Student: The target is bacterial translation initiation factor IF-1: MEKLTYYQEITFNGKKQKRKKEEVIKMTGKVTKMHSTKNYDVLLENDQEIKAYISGKMSLHNIKLIPGDMVDVEISPFNLTLGRIVFRHK

The starting nanobody, numbered sequentially like the target, is: EVQLVESGGGLVQPGGSLTLSCAASGFTFSRLFMAWYRQAPGKKRELVAFIDTRGHTIEMDSVKGRFTISRDNAKNSVYLQMNSLRAEDTAVYYCAAPGRRPGSMSWGQGTLVTVSS

Here is the predicted structure of the unmutated complex.
């Protein structure tokens, strides 16, 4: 399981500000159900099923998933009920 | 269904410490993401700390350096060690994990922490 965490300082209008980037949990999973071309259920590697939507990049490339597809999913600690599908394997 | 039971809340003076516990059942504990949330009177429920299945943790900036989330897989429990408590930490604290159904969360009943002189 891969985790993305960072914390950055930015300058805006001559003032320093801290802008925390969201830490996400990256997991693999298998699509179990299609609700629409953008929204799916995914069984994650930790055996939890989660609702997931495809990333903007995948949507721009008209990626359509079917049950059985293996995917990478990003999950925000701020919303553990929803994942973002960012990659289809194969 | 994932079942969660919090304990350890109470009244504490500013600068004091308190340890919250959350016992989990109804799922293989080592496979659960676990989080602590809190809700102060008149405010929205907010994330406090998160721990993944491998023990990697995130504590929110408002509590970083003061609160530490941990887990003990042998005891099917997650903990929140709260140090240097402030009046603004007064809230009902909830343990949470994703539920078994897609899109669901399982919540504990909540445990009240009051920080008062």
């Amino acid at each position: 399981m891969e985790k993305l965490t960072y914390y950055q300082e930015i300058t805006f209008n001559g003032k320093k500000q801290k802008r925390k980037k969201e830490e996400v949990i990256k997991m693999t999973g298998k699509v179990t159900k299609m609700h629409s071309t953008k929204n799916y259920d995914v069984l994650l590697e930790n055996d939890q099923e989660i609702k997931a939507y495809i990333s903007g990049k995948m949507s721009l490339h008209n990626i359509k998933l079917i049950p059985g597809d293996m995917v990478d999913v990003e999950i925000s600690p701020f919303n553990l009920t929803l994942g973002r599908i960012v990659f289809r394997h194969k | 269904e994932v079942q969660l039971v919090e304990s350890g809340g109470g009244l504490v003076q500013p600068g004091g410490s308190l340890t919250l516990s959350c016992a989990a059942s109804g799922f293989t504990f080592s496979r659960l993401f676990m989080a602590w949330y809190r809700q102060a009177p008149g405010k929205k429920r907010e994330l406090v700390a998160f721990i993944d299945t491998r023990g990697h943790t995130i504590e929110m900036d408002s509590v970083k350096g003061r609160f530490t989330i941990s887990r003990d897989n042998a005891k099917n429990s997650v903990y929140l060690q709260m140090n240097s408590l402030r009046a603004e930490d007064t809230a009902v604290y909830y343990c949470a994990a994703p539920g078994r159904r897609p899109g669901s969360m399982s919540w504990g009943q909540g445990t009240l922490v009051t920080v008062s002189s």

Tutor: All structures and outcomes here come from comparing computed predictions, not from measurements.

Student: Binder P102, in CDR3, rests against target D41, E49 and I50. Should I expect P102->A to leave binding intact, or change it?

Tutor: Expect it to stay intact. Alanine trades target D41 for K51, so proline seems dispensable. The starting design remains our template, the best so far.

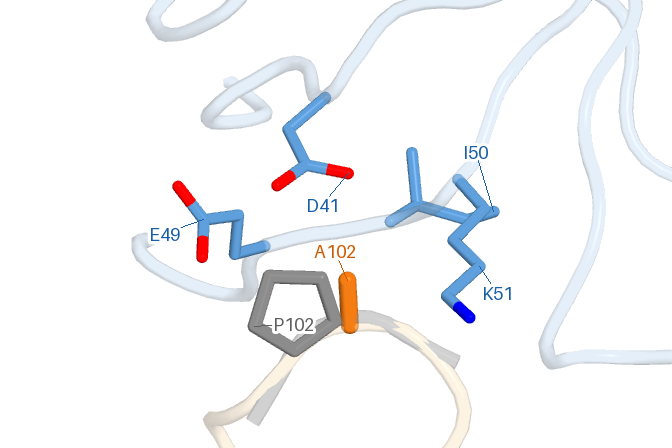
P102->A beside target D41, E49, I50 and K51, with the old side chain gray, the new orange and the target blue. Dashes in these pictures mark polar contacts in a single prediction; the text goes by what most predictions agree on, which may be fewer bonds.

Student: Binder S104 grazes target T81. Assuming S104->Q, is binding predicted to drop?

Tutor: No, it's predicted to stay level. Glutamine also only grazes T81, apparently adding nothing. The template stands.

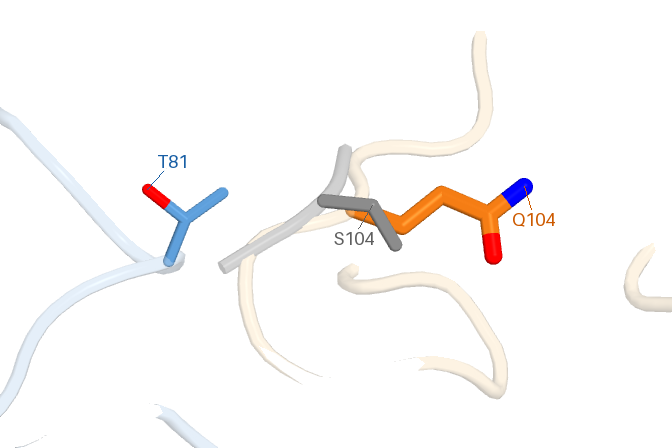
S104->Q beside target T81.

Student: Binder F50, in CDR2, contacts target I25, P77 and L80. Is the F50->Y candidate a stronger binder than the template?

Tutor: Yes, predicted far stronger, and it becomes the template. The pose shifts, setting tyrosine against target M1, I25, M27 and L80, with a hydrogen bond to N46. Its ring probably suits the hydrophobic patch while its hydroxyl satisfies the polar edge.

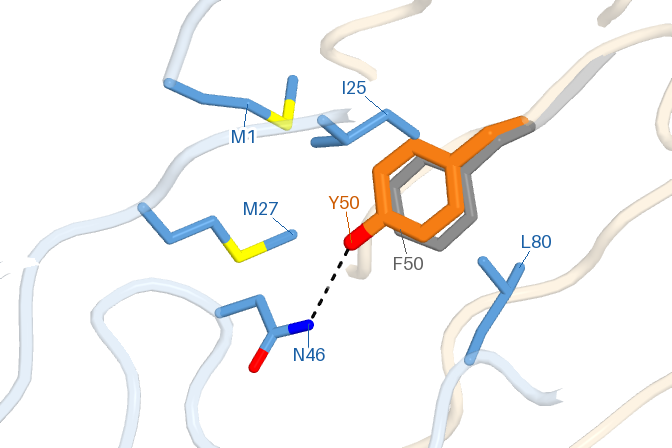
F50->Y among target M1, I25, M27, N46 and L80, with the old binder overlaid on the new pose.

Student: Binder E59 brushes target K3. Is E59->Y likely to make the binder stickier?

Tutor: No, likely far less sticky, so glutamate stays. Tyrosine skims target L4, and the pose shifts. Binder Y50 loses target M1, and binder I58 loses target E2 and K3, which may explain the cost.

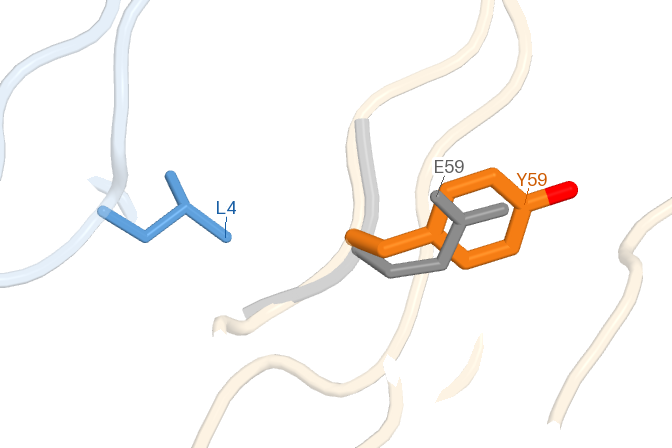
E59->Y beside target L4.

Student: Binder I58, in CDR2, lies against target M1, E2, K3 and I25. Does I58->L sacrifice binding strength?

Tutor: Yes, predicted strength falls sharply, so isoleucine stays. No reliable pose emerges, leaving no contacts to interpret, though isoleucine's branching may matter.

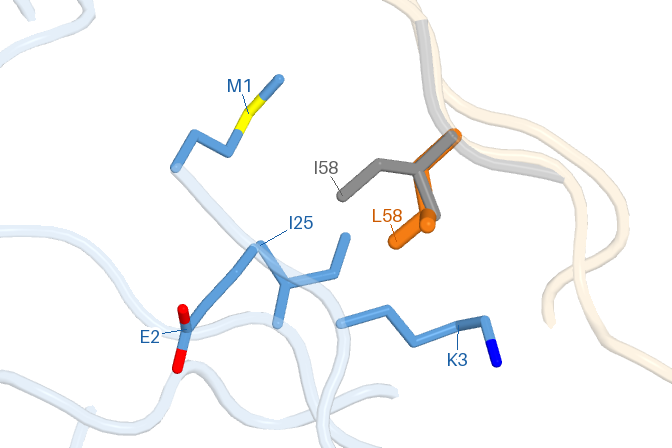
I58->L overlaid on the template's pose, near target M1, E2, K3 and I25.

Student: At that same site, would you label I58->Y a gain, loss or neutral for binding?

Tutor: A large predicted loss, and it's dropped. Tyrosine keeps target M1 and I25 but loses E2 and K3. Together with leucine's result, this suggests shape matters beyond hydrophobicity.

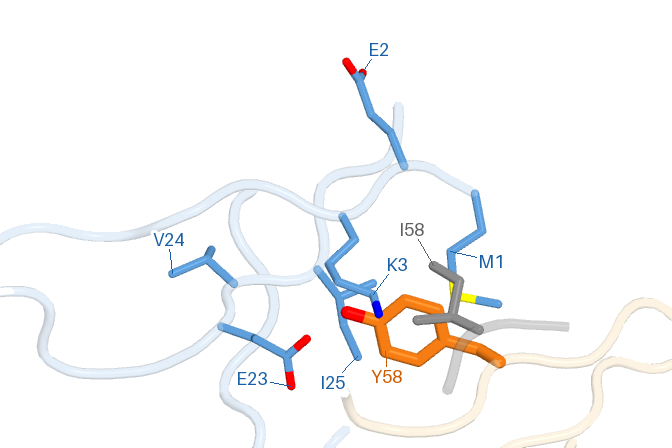
I58->Y near target M1, E2, K3 and I25.

Student: Binder L32, in CDR1, hardly reaches target Q48. Should I expect L32->N to leave binding intact, or change it?

Tutor: Expect a change for the better, and a new template. Asparagine hydrogen-bonds to Q48, as does the backbone of binder F33. An amide probably suits this polar partner better than leucine's hydrocarbon.

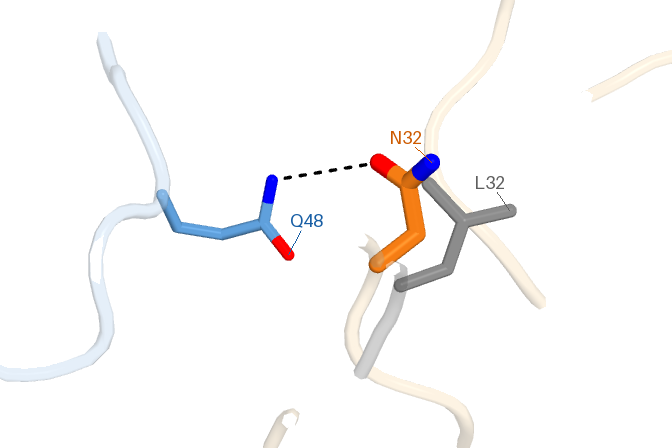
L32->N beside target Q48.

Student: Binder S104 now has a backbone hydrogen bond to target T81, and binder M105 contacts target N79 and L80. Assuming S104->D with M105->W, is binding predicted to drop?

Tutor: Yes, predicted to drop steeply, so neither is kept. There is no dependable pose. Added charge or bulk could be responsible, but their effects can't be separated.

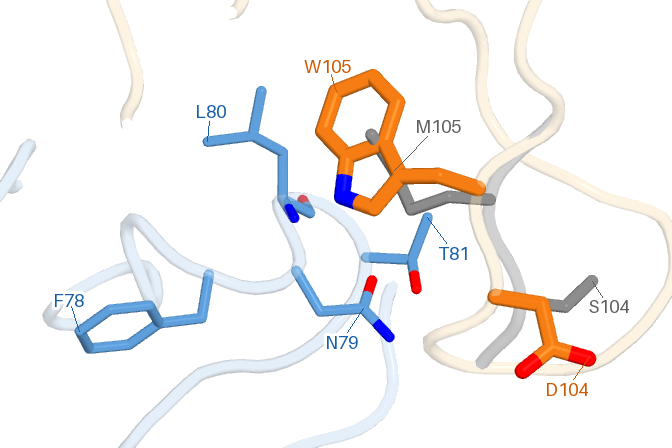
S104->D and M105->W overlaid on the template's pose, near target F78, N79, L80 and T81.

Student: Is S104->T alone, at that same contact with target T81, a stronger binder than the template?

Tutor: No, predicted equivalent, so the template stands. The hydrogen bond persists, presumably because it uses the backbone.

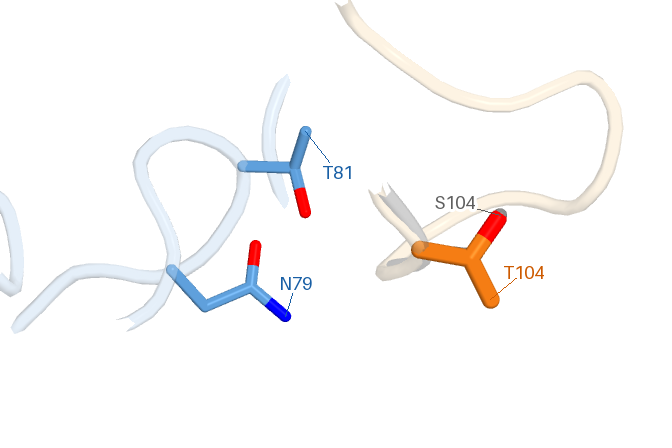
S104->T beside target N79 and T81.

Student: Binder R31 grazes target Q48, while Y50 holds the target's hydrophobic patch and N46. Is R31->S with Y50->W likely to make the binder stickier?

Tutor: No, likely less sticky, and both are dropped. Serine still grazes Q48. Tryptophan covers the patch but lacks the N46 hydrogen bond, a plausible cause that this pair doesn't isolate.

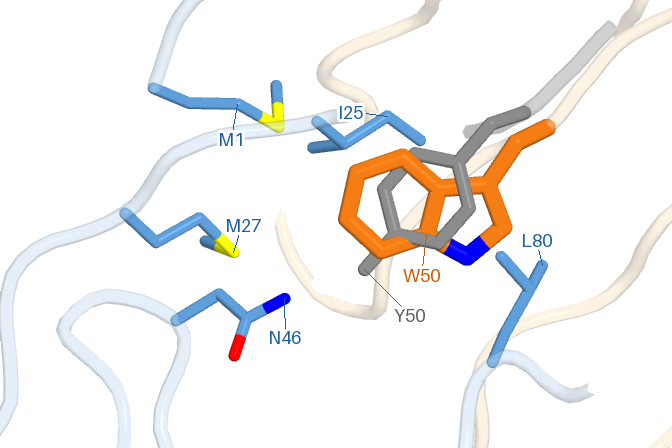
Y50->W among target M1, I25, M27, N46 and L80.

Student: Binder Y50 and I58 both touch target M1 and I25. Does Y50->F with I58->Y sacrifice binding strength?

Tutor: Yes, much predicted strength is sacrificed, so the template holds. Phenylalanine keeps the packing but cannot bond to target N46, and the new tyrosine loses target E2. Both may contribute, since each residue fares poorly in the earlier single comparisons.

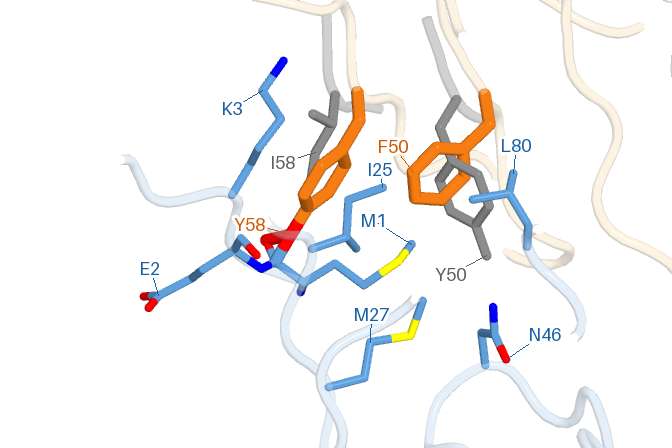
Y50->F and I58->Y near target M1, E2, K3, I25 and N46.

Student: Binder T53, in CDR2, hydrogen-bonds to target N46's backbone, and binder S104 to target T81. Is T53->S with S104->T a gain, loss or neutral?

Tutor: A predicted gain, and both enter the template. Both hydrogen bonds persist. Since S104->T alone is neutral, T53->S or the combination seems responsible, but the contacts don't explain why.

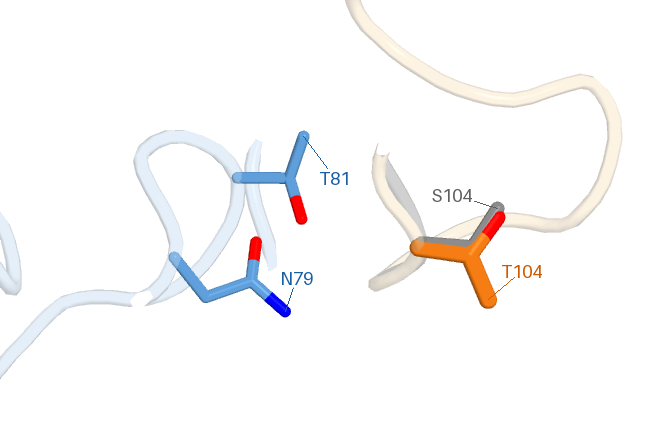
S104->T with target N79 and T81.

Student: Binder D52 touches target N46, and binder G103's backbone bonds to target N79 and T81. Should I expect D52->S with G103->D to leave binding intact, or change it?

Tutor: Expect a change much for the worse; neither is kept. Serine still touches N46, but binder residues 103 and 104 lose their bonds to T81, and binder N32 loses its bond to target Q48. That frayed network may be the cause, though neither mutation is isolated.

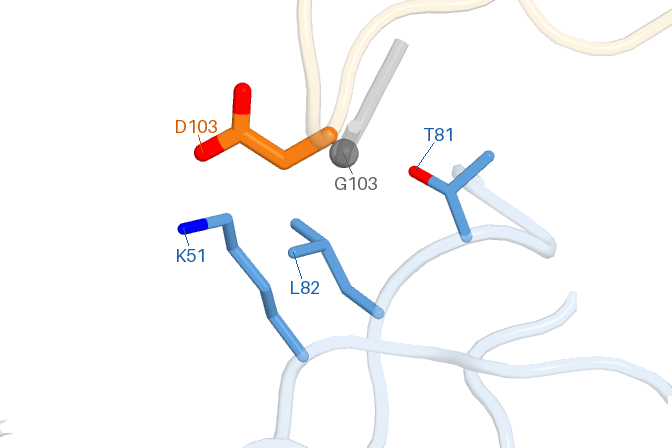
G103->D near target K51, T81 and L82.

Student: Binder P102 now skims target K51, and binder T104 bonds to target T81. Assuming P102->G with T104->E, is binding predicted to drop?

Tutor: No, predicted to stay level, leaving the template unchanged. Glycine still skims K51 and glutamate keeps the backbone bond, so these side chains seem to matter little.

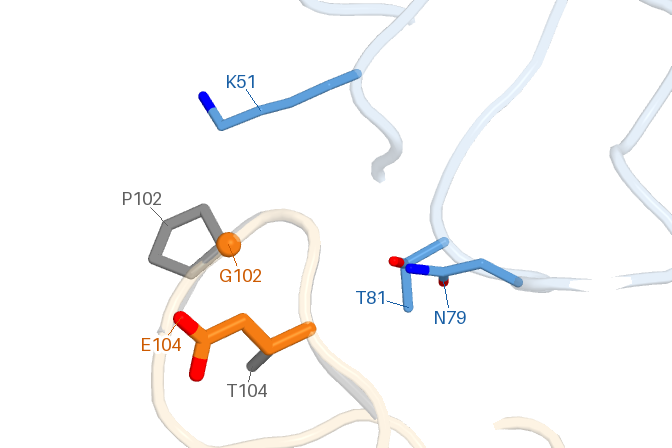
P102->G and T104->E near target K51, N79 and T81.

Student: Take binder P102 and G103, beside target K51, N79 and T81. Does P102->E with G103->W give a stronger binder?

Tutor: No, a predicted equivalent, so the template stays. Glutamate finds no lasting contact. Tryptophan keeps the backbone bonds and lies against target D41, E49, I50, K51 and L82, but binder N32 and T104 lose their hydrogen bonds, perhaps cancelling the benefit.

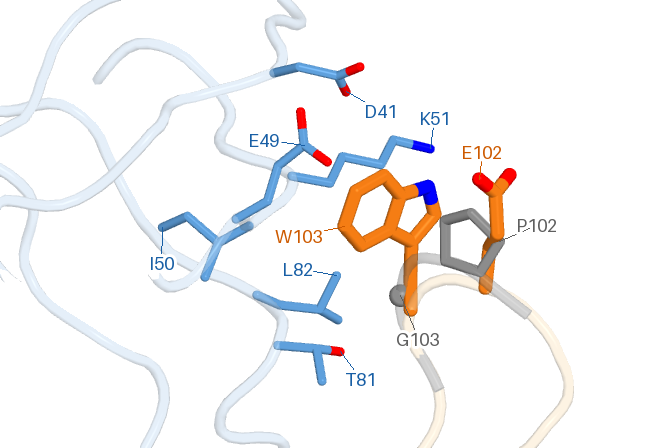
P102->E and G103->W near target D41, E49, I50, K51 and L82.

Student: Binder Y50 bonds to target N46, and binder T104 to target T81. Is Y50->L with T104->N likely to make the binder stickier?

Tutor: No, likely less sticky, and both are dropped. Asparagine preserves the backbone bond, whereas leucine loses target M27 and N46, making it the likelier cause.

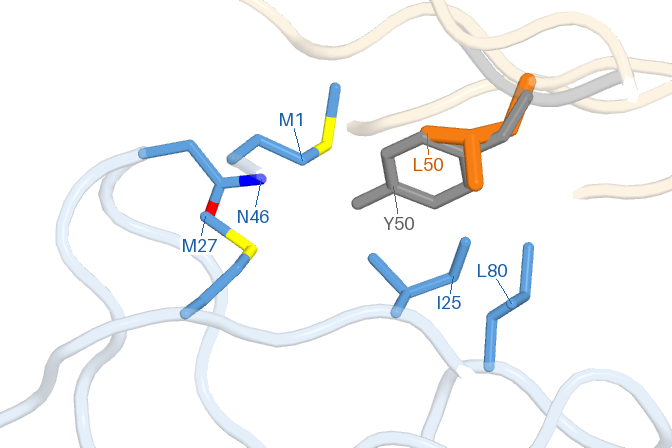
Y50->L among target M1, I25, M27, N46 and L80.

Student: In CDR3, P98 brushes target Q48 and T81, while binder M105 rests on target N79 and L80. Does P98->S with M105->T sacrifice binding strength?

Tutor: Yes, predicted strength falls greatly, so neither is kept. Serine hydrogen-bonds to Q48, but binder N32 and F33 lose their bonds to it, and threonine no longer reaches L80. Either disruption could matter.

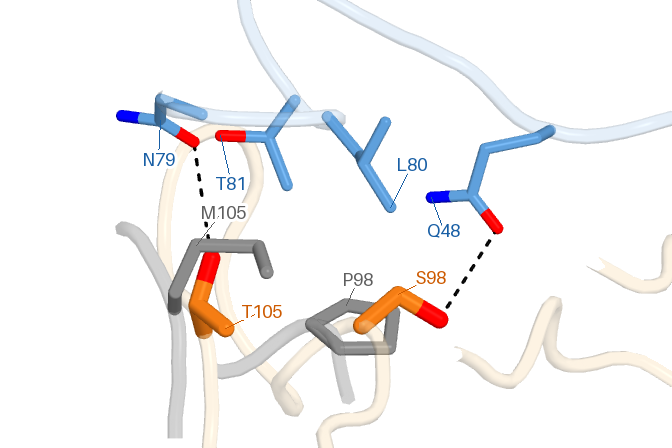
P98->S and M105->T near target Q48, N79, L80 and T81.

Student: Which candidate ranks best overall?

Tutor: The one carrying L32->N, F50->Y, T53->S and S104->T, predicted with a confident interface to bind far better than the start: EVQLVESGGGLVQPGGSLTLSCAASGFTFSRNFMAWYRQAPGKKRELVAYIDSRGHTIEMDSVKGRFTISRDNAKNSVYLQMNSLRAEDTAVYYCAAPGRRPGTMSWGQGTLVTVSS

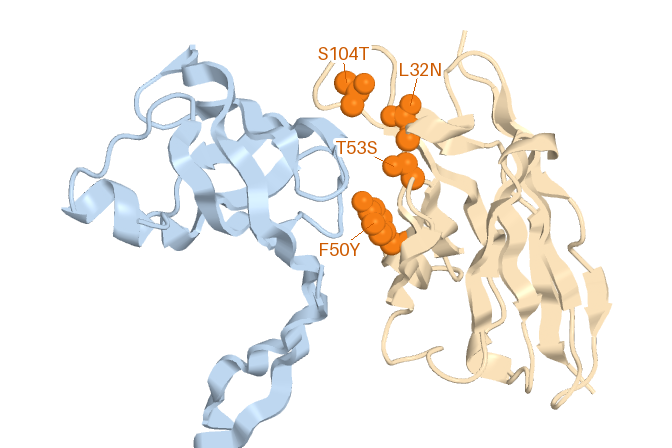
The final complex, target pale blue and binder pale orange, with side chains that differ from the start as orange spheres.

Student: What does this target want from a binder?

Tutor: The predictions favor hydrophobic packing edged with hydrogen bonds. Binder position 50 prefers tyrosine, covering target M1, I25, M27 and L80 while bonding to N46, and position 58 prefers isoleucine against the target's N-terminus. Asparagine suits binder 32, joining F33 at target Q48, and serine suits binder 53, beside the target's N46 backbone.

In CDR3, the backbone at 103 and 104 holds target T81, and binder M105 covers target N79 and L80. Positions 102 and 104 accept varied side chains. Binder R54 forms a modelled salt bridge with target D47, and binder D61 with target K3 and K21, though neither position is varied.

The predictions argue against losing the hydroxyl at binder 50, placing leucine or tyrosine at 58, and placing tyrosine at 59. More tentatively, because the evidence comes from paired mutations, they disfavor replacing binder M105 or combining D52->S with G103->D.